Residue replacements in a minibinder against an archaeal FHA domain-containing protein

A methionine on a helix of the target, with leucines and an alanine close by, formed the most distinctive feature of the site. The target was an FHA domain-containing protein from Archaea, possibly represented by a single domain, and the binder was a three-helix minibinder of 83 residues. All structures and binding effects described here were computed, and only experiments could confirm them.

Target sequence: MGVIDVILLAAGRSSRLGRPKSLVDVDGQPLIQRIISRLHQLGQAEVTVVTNTDLLADIMLFCPSAHVVLNPDPEKGRTGSVQCGLASILERNGRLPKKVLLVPVDRPGWSVKLVSNLLESETSACPVWNDRGGHPLLMVGDDVNAVYLAERDQPLSSLVQRKPMPVDFSWLHLNIDTEADLADLLAASKEDWF

Starting binder sequence: GVEEKVRGFEEEERQAKSPEEREFVRAELLVFQHAVRKKSLESAAEAAGDTSEEAKREIEEARRFLEKAERWYIRAFRRFFGR

This is the structural model for those sequences.
Amino acid sequence: MGVIDVILLAAGRSSRLGRPKSLVDVDGQPLIQRIISRLHQLGQAEVTVVTNTDLLADIMLFCPSAHVVLNPDPEKGRTGSVQCGLASILERNGRLPKKVLLVPVDRPGWSVKLVSNLLESETSACPVWNDRGGHPLLMVGDDVNAVYLAERDQPLSSLVQRKPMPVDFSWLHLNIDTEADLADLLAASKEDWF
Amino acid sequence: GVEEKVRGFEEEERQAKSPEEREFVRAELLVFQHAVRKKSLESAAEAAGDTSEEAKREIEEARRFLEKAERWYIRAFRRFFGR
């Protein structure tokens, strides 16, 4: 069983929530810790967290098992954040990963089983529920190279050709953006899959 | 914990393949050390209920050192990763 490279995106700045999404309390733990714990249930996950200048120190403290890197300019696009994560993996391993799981911290609506199935894909893929694509995003092969070499403001959707993977998982579109979303997050945190 | 993470950074520094990589790892370590110090001072003051001006000055000094370390980290990051 091989190493699973994960880029955990936590570089977004303050939102309508008024505090960092990654550090929102979930039953006594920061959200990002709950996500990393779940990622380790997949097997040998190597997690690279991409964060911003305001959160760097806190993320290092809360995520000692992760590699933590900075995107100093997260406002210039998500592709730039992914590139920072890929650069970190490249420097540690001497090459870009052939597969990488892209996990936004504010999209925690996935299960270990869902992602285990996603990881079996031979091409870039994302889960789909209710005719909407969701997260995480699996990037495979040439798509990884294309994202690394792209302009940082080029949208991922234009770079990654994703195969839809239909799932029966009603939590897929859980998104943490506003205070109102925290009730849904709390409800999700009580589910067996969280 | 903290000691294990520090040892990890020290090993990465020894294995660094360039001066830019070595500087970046040193900056990572410095940010981590100042973050730990600031958190330790905050936790100790909270646990003791210490609202003295001395405790406040120590925490503010730690914050300033952390900010300085973070600025160095950004410069070292850009030199090493070219971003």
């Amino acid at each position: 069983m091989g190493v699973i490279d994960v880029i955990l995106l936590a570089a977004g700045r303050s939102s309508r929530l008024g505090r960092p999404k990654s550090l929102v309390d979930v039953d006594g733990q920061p959200l990002i810790q709950r996500i990393i714990s779940r990622l380790h249930q997949l097997g040998q996950a190597e997690v690279t967290v991409v964060t911003n200048t305001d959160l760097l120190a806190d993320i290092m403290l809360f995520c000692p098992s992760a590699h933590v890197v900075l995107n100093p300019d997260p406002e210039k696009g998500r592709t730039g954040s992914v590139q920072c994560g890929l650069a970190s993996i490249l420097e540690r391993n001497g090459r870009l990963p052939k597969k990488v799981l892209l996990v936004p911290v504010d999209r925690p609506g996935w299960s270990v089983k869902l992602v285990s199935n996603l990881l079996e894909s031979e091409t870039s893929a994302c889960p789909v529920w209710n005719d909407r694509g969701g997260h995480p995003l699996l990037m495979v092969g040439d798509d990884v190279n294309a994202v690394y070499l792209a302009e940082r403001d080029q949208p991922l959707s234009s770079l990654v050709q994703r195969k839809p993977m239909p799932v029966d998982f009603s939590w897929l579109h859980l998104n943490i953006d506003t205070e109102a979303d925290l009730a849904d997050l709390l409800a999700a945190s009580k589910e067996d899959w969280f | 914990g903290v000691e294990e993470k520090v040892r990890g950074f020290e090993e990465e520094e020894r294995q660094a393949k360039s001066p830019e990589e070595r500087e970046f790892v040193r900056a990572e370590l410095l940010v981590f050390q100042h973050a730990v110090r600031k958190k330790s001072l905050e936790s100790a003051a909270e646990a003791a209920g210490d609202t003295s001006e001395e405790a406040k000055r120590e925490i503010e000094e730690a914050r300033r050192f952390l900010e300085k370390a973070e600025r160095w980290y950004i410069r070292a990051f850009r030199r090493f990763f070219g971003r």

In the starting model, Val31, Phe32 and Ala35 of the binder's second helix covered target Leu56, Ala57, Met60 and Leu61. The third helix ran across target Leu70 and Pro72 toward Ala87 and Glu91. Each candidate was made from the running best and compared with it.

The first candidate changed binder Tyr73 to Phe and Ile74 to Tyr, both in the third helix, and the modelled interaction got much weaker. Phe73 still lay against target Leu56 and Leu70, while Tyr74 kept Leu70 and added Pro72. However, binder Arg78 stopped packing against target Pro72, and binder Glu21 came near the like charge of target Glu91. These side effects may have outweighed the added contact.

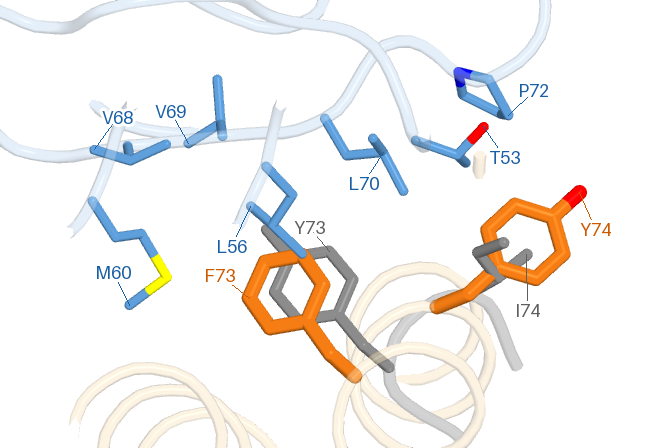
Binder Tyr73 to Phe and Ile74 to Tyr near target Leu56, Leu70 and Pro72, with old side chains gray, new ones orange and target residues blue. Only one of the repeated predictions is pictured each time, with dashes for its possible hydrogen bonds; a bond that most other predictions lack is treated as absent in the text.

With binder Glu28 to Thr in the second helix and Phe77 to Tyr in the third, the modelled interface improved greatly. Position 28 largely withdrew from target Met60, and position 77 exchanged target Leu70 and Pro72 for a light touch on Cys84 and Ala87. The binder shifted, giving up the hydrogen bonds from its Lys5 to the target backbone, and set its Lys5 and Phe9 against target Met60 and its Val2 against target Leu61. This new nonpolar cover from the first helix probably explained the gain. Both replacements were carried forward.

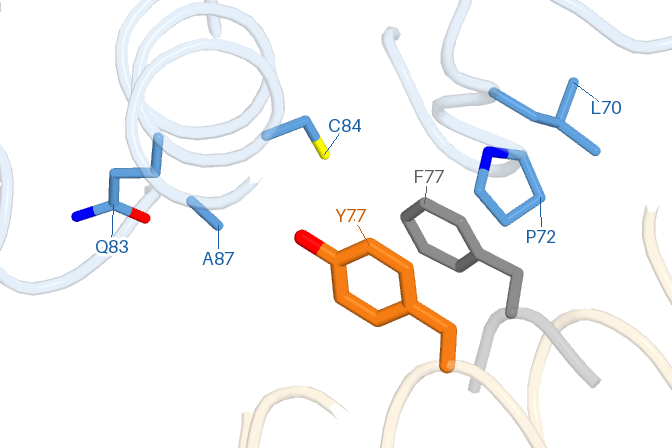
Binder Phe77 to Tyr among target Leu70, Pro72, Cys84 and Ala87.

Changing binder Lys5 to Tyr and Glu61 to Arg made the modelled interaction far weaker. Lys5 had rested on target Met60, whereas the tyrosine lay against Pro64. Binder position 61, in the third helix, had no stable contact in either form. Binder Val2 also left target Leu61, and binder Glu70 lost its hydrogen bond to target Thr53, suggesting a wider disturbance of the fit.

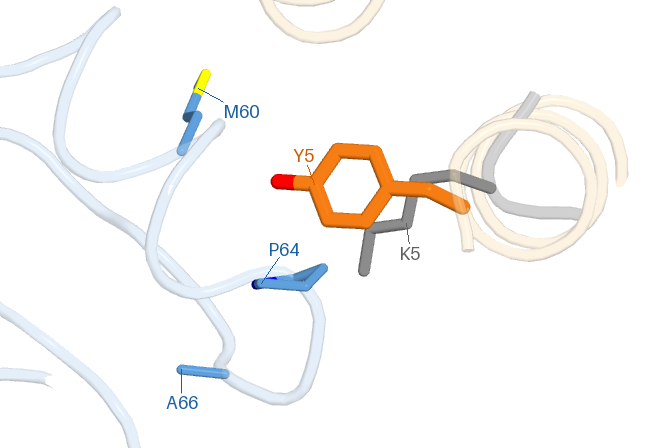
Binder Lys5 to Tyr near target Met60, Pro64 and Ala66, with the old binder overlaid on the new pose.

The next candidate combined binder Val31 to Asp with Arg83 to Trp, and the modelled interface deteriorated sharply. Valine had packed against target Leu56, which aspartate hardly reached. The terminal arginine had hydrogen-bonded to target Gln83 and the backbone of Tyr148, whereas tryptophan found no lasting partner, and the binder sat differently. Both the charge beside a nonpolar patch and the lost hydrogen bonds were plausible costs.

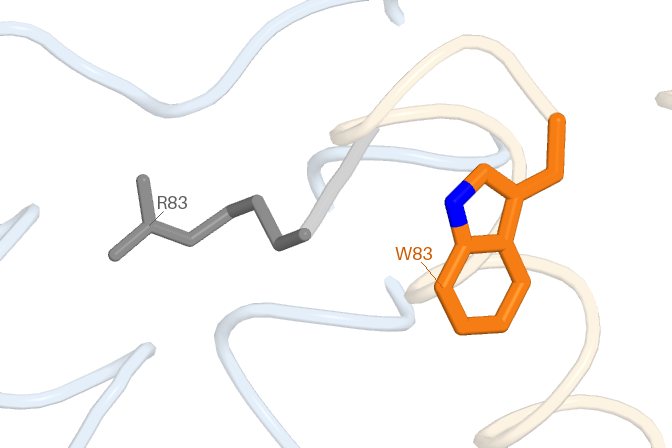
Binder Arg83 to Trp, with the old binder overlaid on the new pose and no target residue near enough to draw.

Binder Val31 to Tyr, paired with Glu70 to Ser in the third helix, gave a much weaker modelled interaction. Tyr31 kept the contact with target Leu56, but serine, probably too short, lost the hydrogen bond and packing at target Thr53. Binder Leu66 also came away from that threonine.

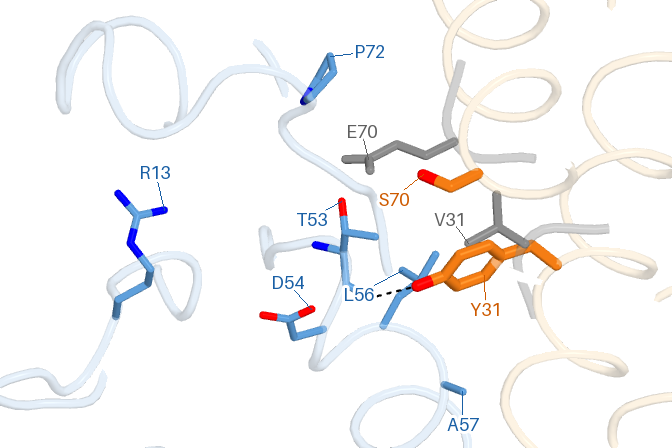
Binder Val31 to Tyr and Glu70 to Ser near target Thr53, Leu56 and Ala57.

When binder Val31 to Phe accompanied Arg83 to Tyr, the modelled interface deteriorated greatly. Phe31 reached target Ala57 as well as Leu56, but Tyr83 only brushed the target and lacked the arginine's hydrogen bonds. Binder Val2 and Lys5 also lost target Leu61 and Met60, respectively. Extra contact from a larger ring apparently could not offset these losses.

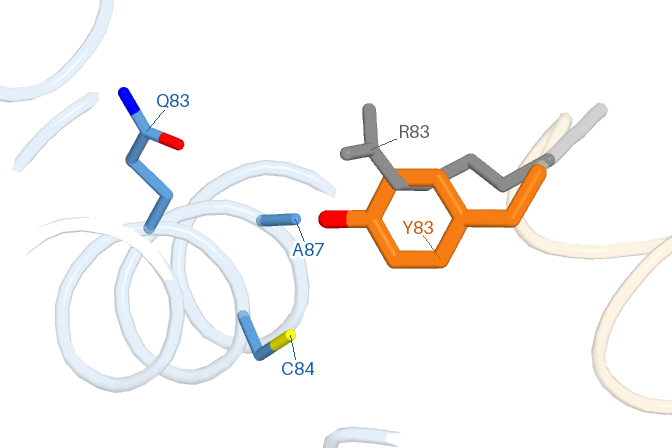
Binder Arg83 to Tyr near target Gln83, Cys84 and Ala87, with the old binder overlaid on the new pose.

With binder Glu21 to Arg in the second helix and Glu70 to Asp, the modelled interaction got stronger. Glu21 had placed a negative charge near target Glu91, and arginine formed a salt bridge there instead. Asp70, although shorter than glutamate, preserved the hydrogen bond and packing with target Thr53. Turning repulsion into attraction was a reasonable explanation, though neither replacement was tested alone. Both entered the running best.

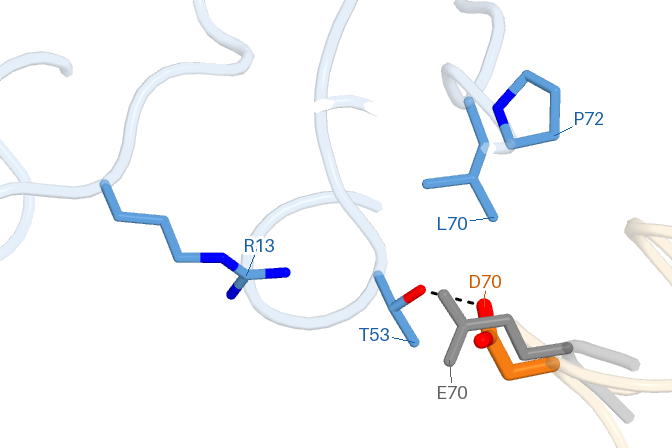
Binder Glu70 to Asp with target Arg13, Thr53, Leu70 and Pro72.

Binder Tyr77 to Phe and Phe80 to His, both in the third helix, left the modelled interaction about the same. Phe77 retained target Pro72 and added Cys84, while His80 stayed against target Glu91 and gained a hydrogen bond to it. That bond may have done little more than replace one with water. The running best was retained.

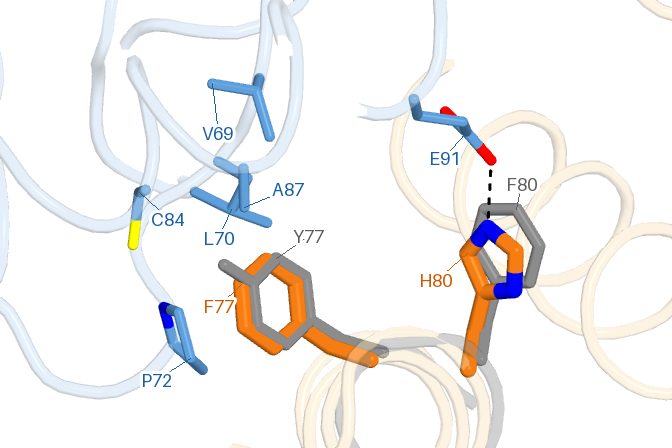
Binder Tyr77 to Phe and Phe80 to His near target Pro72, Cys84 and Glu91.

After the replacements Phe9 to Tyr in the binder's first helix and Leu66 to Phe in its third, the modelled interface deteriorated markedly. Tyr9 only grazed target Met60, where phenylalanine had packed, and Phe66 lost the leucine's contact with target Thr53. The hydrogen bond from binder Asp70 to that threonine disappeared too. Either larger side chain may have fitted its space poorly.

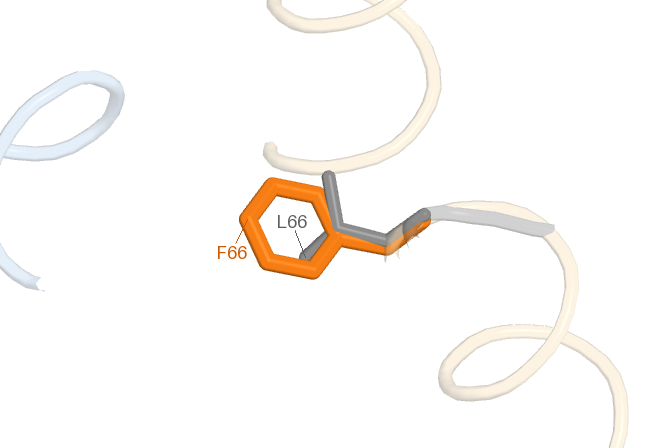
Binder Leu66 to Phe, with the old binder overlaid on the new pose and no target residue near enough to draw.

Binder Val31 to Arg together with Asp70 to Arg made the modelled interaction much weaker. The original residues had engaged target Leu56 and Thr53, but this candidate could not be placed reliably, so its contacts were unknown. Long, positively charged side chains may have been hard to accommodate where short ones had sat.

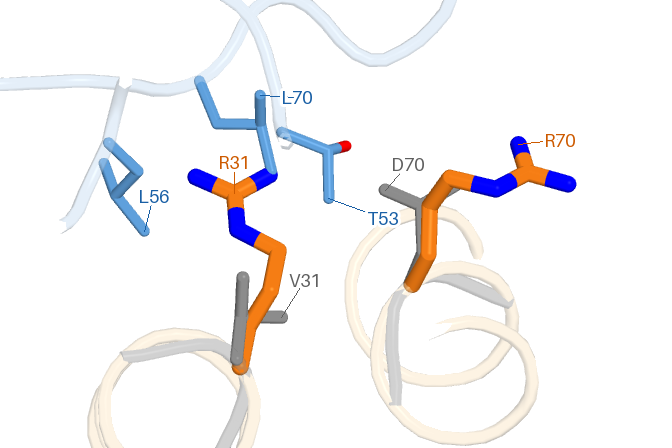
Binder Val31 to Arg and Asp70 to Arg, overlaid on the earlier pose beside target Thr53, Leu56 and Leu70.

Two replacements in binder loops, Gly1 to Ser and Thr51 to Ser, produced a large deterioration of the modelled interface. Position 1 skimmed target Leu61 before and after, and position 51 had no persistent contact either way. Binder Lys39 stopped packing against target Asp58, but the contacts did not explain so large an effect.

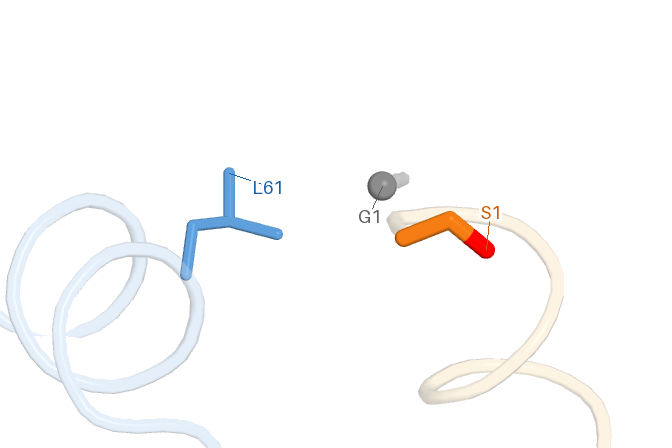
Binder Gly1 to Ser beside target Leu61.

In the candidate with binder Lys38 to Leu and Asp70 to Asn, the modelled interaction got far weaker. Neither residue at position 38, in the second helix, engaged the target consistently. Asn70 lost the aspartate's hydrogen bond and scarcely met target Thr53, while binder Tyr77 left target Pro72. The neutral amide may have been a poor substitute for a carboxylate despite its similar size.

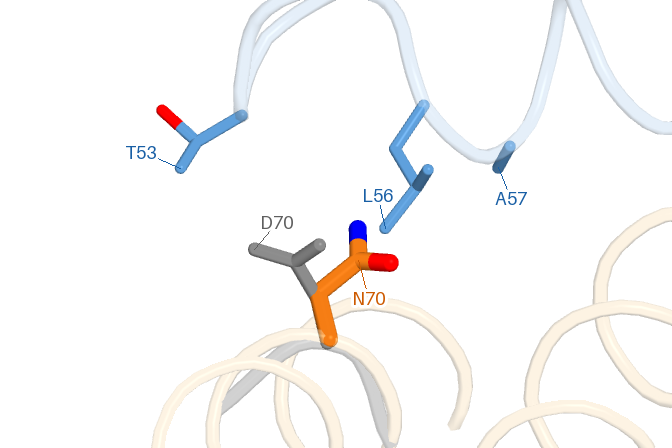
Binder Asp70 to Asn near target Thr53, Leu56 and Ala57, with the old binder overlaid on the new pose.

Binder Ile74 to Trp and Phe80 to Tyr caused the modelled interface to deteriorate substantially. Trp74 remained on target Pro72, and Tyr80 added a hydrogen bond to the existing contact with target Glu91. Binder Tyr77, however, lost target Pro72. The bulky indole might have crowded this neighbour, about one helical turn away.

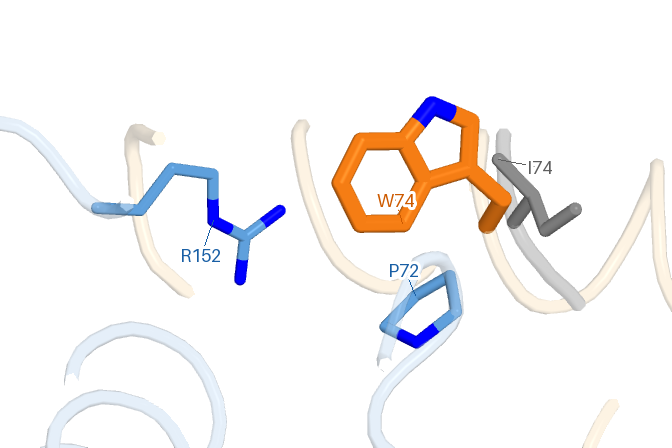
Binder Ile74 to Trp with target Pro72 and Arg152.

Combining binder Lys5 to Val with Tyr77 to Phe left the modelled interface essentially unchanged. Valine lay against target Met60 as lysine had, suggesting that this contact relied on hydrocarbon more than charge. Phe77 again touched target Cys84 in addition to Pro72, and the tyrosine hydroxyl appeared dispensable. Neither replacement was kept.

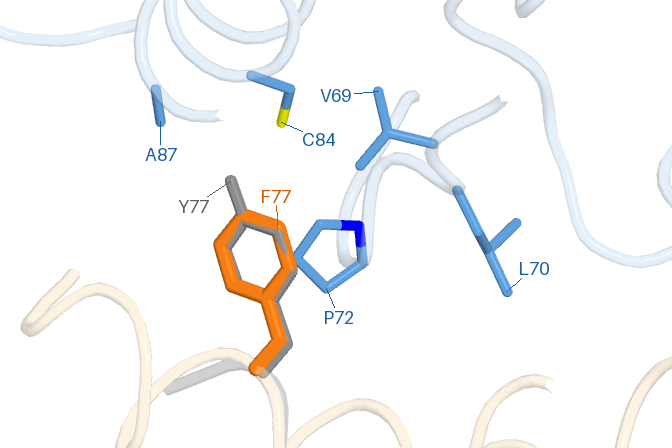
Binder Tyr77 to Phe among target Leu70, Pro72, Cys84 and Ala87.

With Phe24 to Tyr and Ala35 to Gly in the binder's second helix, the modelled interface improved. Position 24 made only marginal contact with target Val69 before and after, as did position 35 with target Ala57. Binder Tyr73 gained packing against target Pro72, perhaps through a small settling of the helices, but the contacts at the replaced positions offered no explanation. This candidate became the running best.

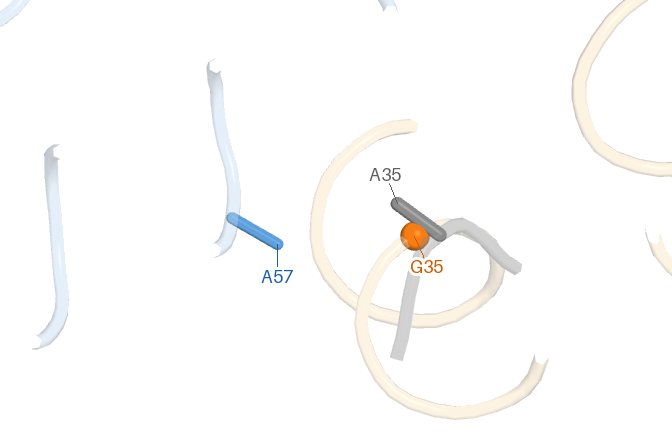
Binder Ala35 to Gly beside target Ala57.

Changing binder Phe32 to Leu and Lys39 to Tyr, in the same helix, made the modelled interaction weaker. Phe32 had spanned target Ala57, Met60 and Leu61, whereas leucine reached only Met60. Tyr39 traded the lysine's salt bridge with target Asp58 for packing against Leu61 and Phe62. The binder shifted, and its first helix lost target Met60 and Leu61, which probably added to the cost.

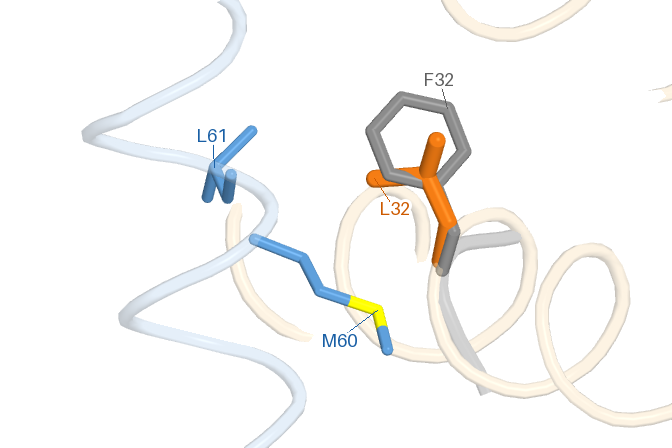
Binder Phe32 to Leu near target Met60 and Leu61, with the old binder overlaid on the new pose.

Binder Arg21 to Tyr with Phe81 to Met, in the third helix, led to a much weaker modelled interaction. Tyr21 touched target Glu91 but could not form the salt bridge, and Met81 kept target Ala87 while losing Glu91. Binder Arg83 also lost its packing against target Gln83 and Tyr148, suggesting that this whole end of the interface had loosened.

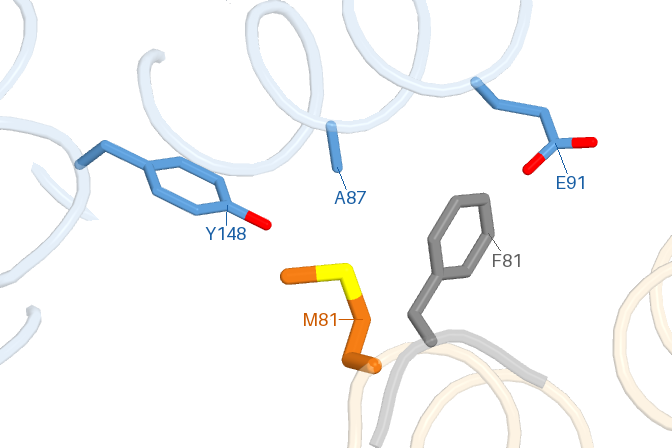
Binder Phe81 to Met with target Ala87, Glu91 and Tyr148.

With binder Lys39 to His and Asp70 to Asn, the modelled interface deteriorated. His39 lay against target Leu61 and Phe62 in place of the salt bridge to Asp58. Asn70 stayed against target Thr53, now hydrogen-bonding to its backbone. As in the candidate with Tyr39, the first helix lost target Met60 and Leu61, hinting that the salt bridge helped to position the binder.

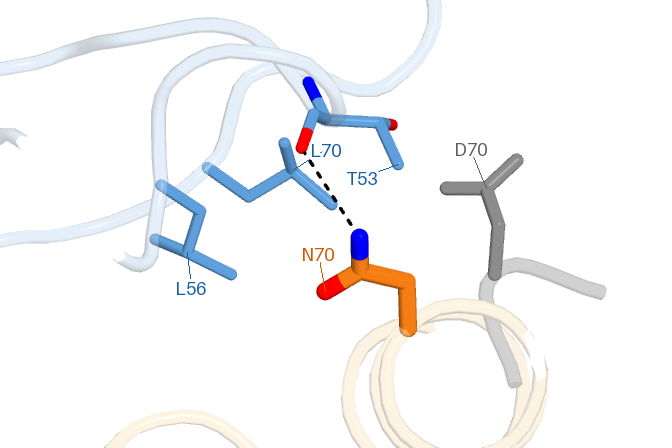
Binder Asp70 to Asn near target Thr53, Leu56 and Leu70.

The best design overall carried Glu21 to Arg, Phe24 to Tyr, Glu28 to Thr, Ala35 to Gly, Glu70 to Asp and Phe77 to Tyr. Its modelled interaction was far stronger than that of the starting binder, and its interface was predicted with confidence.

Final binder sequence: GVEEKVRGFEEEERQAKSPERREYVRATLLVFQHGVRKKSLESAAEAAGDTSEEAKREIEEARRFLEKADRWYIRAYRRFFGR

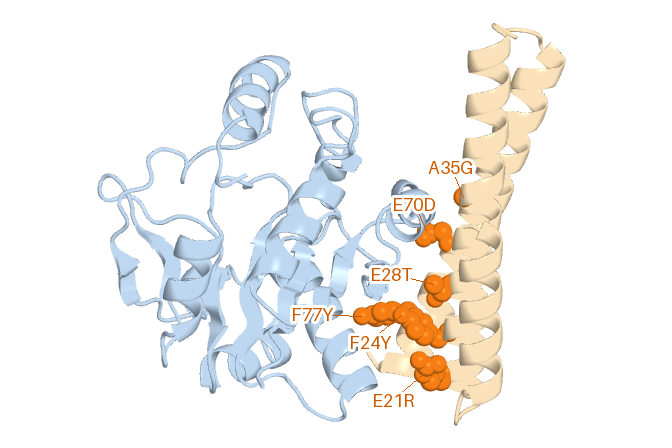
The final complex, with the target pale blue, the binder pale orange and side chains that differ from the start as orange spheres.

Because replacements came in pairs, the preferences at single positions remained inferences. The predictions favored nonpolar cover for target Met60 and Leu61, supplied by binder Val2, Phe9, Phe32 and a lysine or valine at position 5. They also favored a compact binder Val31 against target Leu56, and binder Tyr73, Ile74 and a tyrosine or phenylalanine at 77 around target Pro72. Binder Phe81 covered target Ala87 and Glu91, with phenylalanine or histidine at binder position 80.

Around this packing, the predictions favored matched polar partners: binder Arg21 for target Glu91, binder Lys39 for target Asp58, an acidic binder residue 70 alongside Leu66 for target Thr53, and binder Arg83 for target Gln83 and the Tyr148 backbone. They disfavored candidates with charged or aromatic residues at binder position 31, bulkier rings at 5, 9, 66 or 74, or smaller side chains at 32 or 81, as well as those that gave up the salt bridges or the terminal arginine.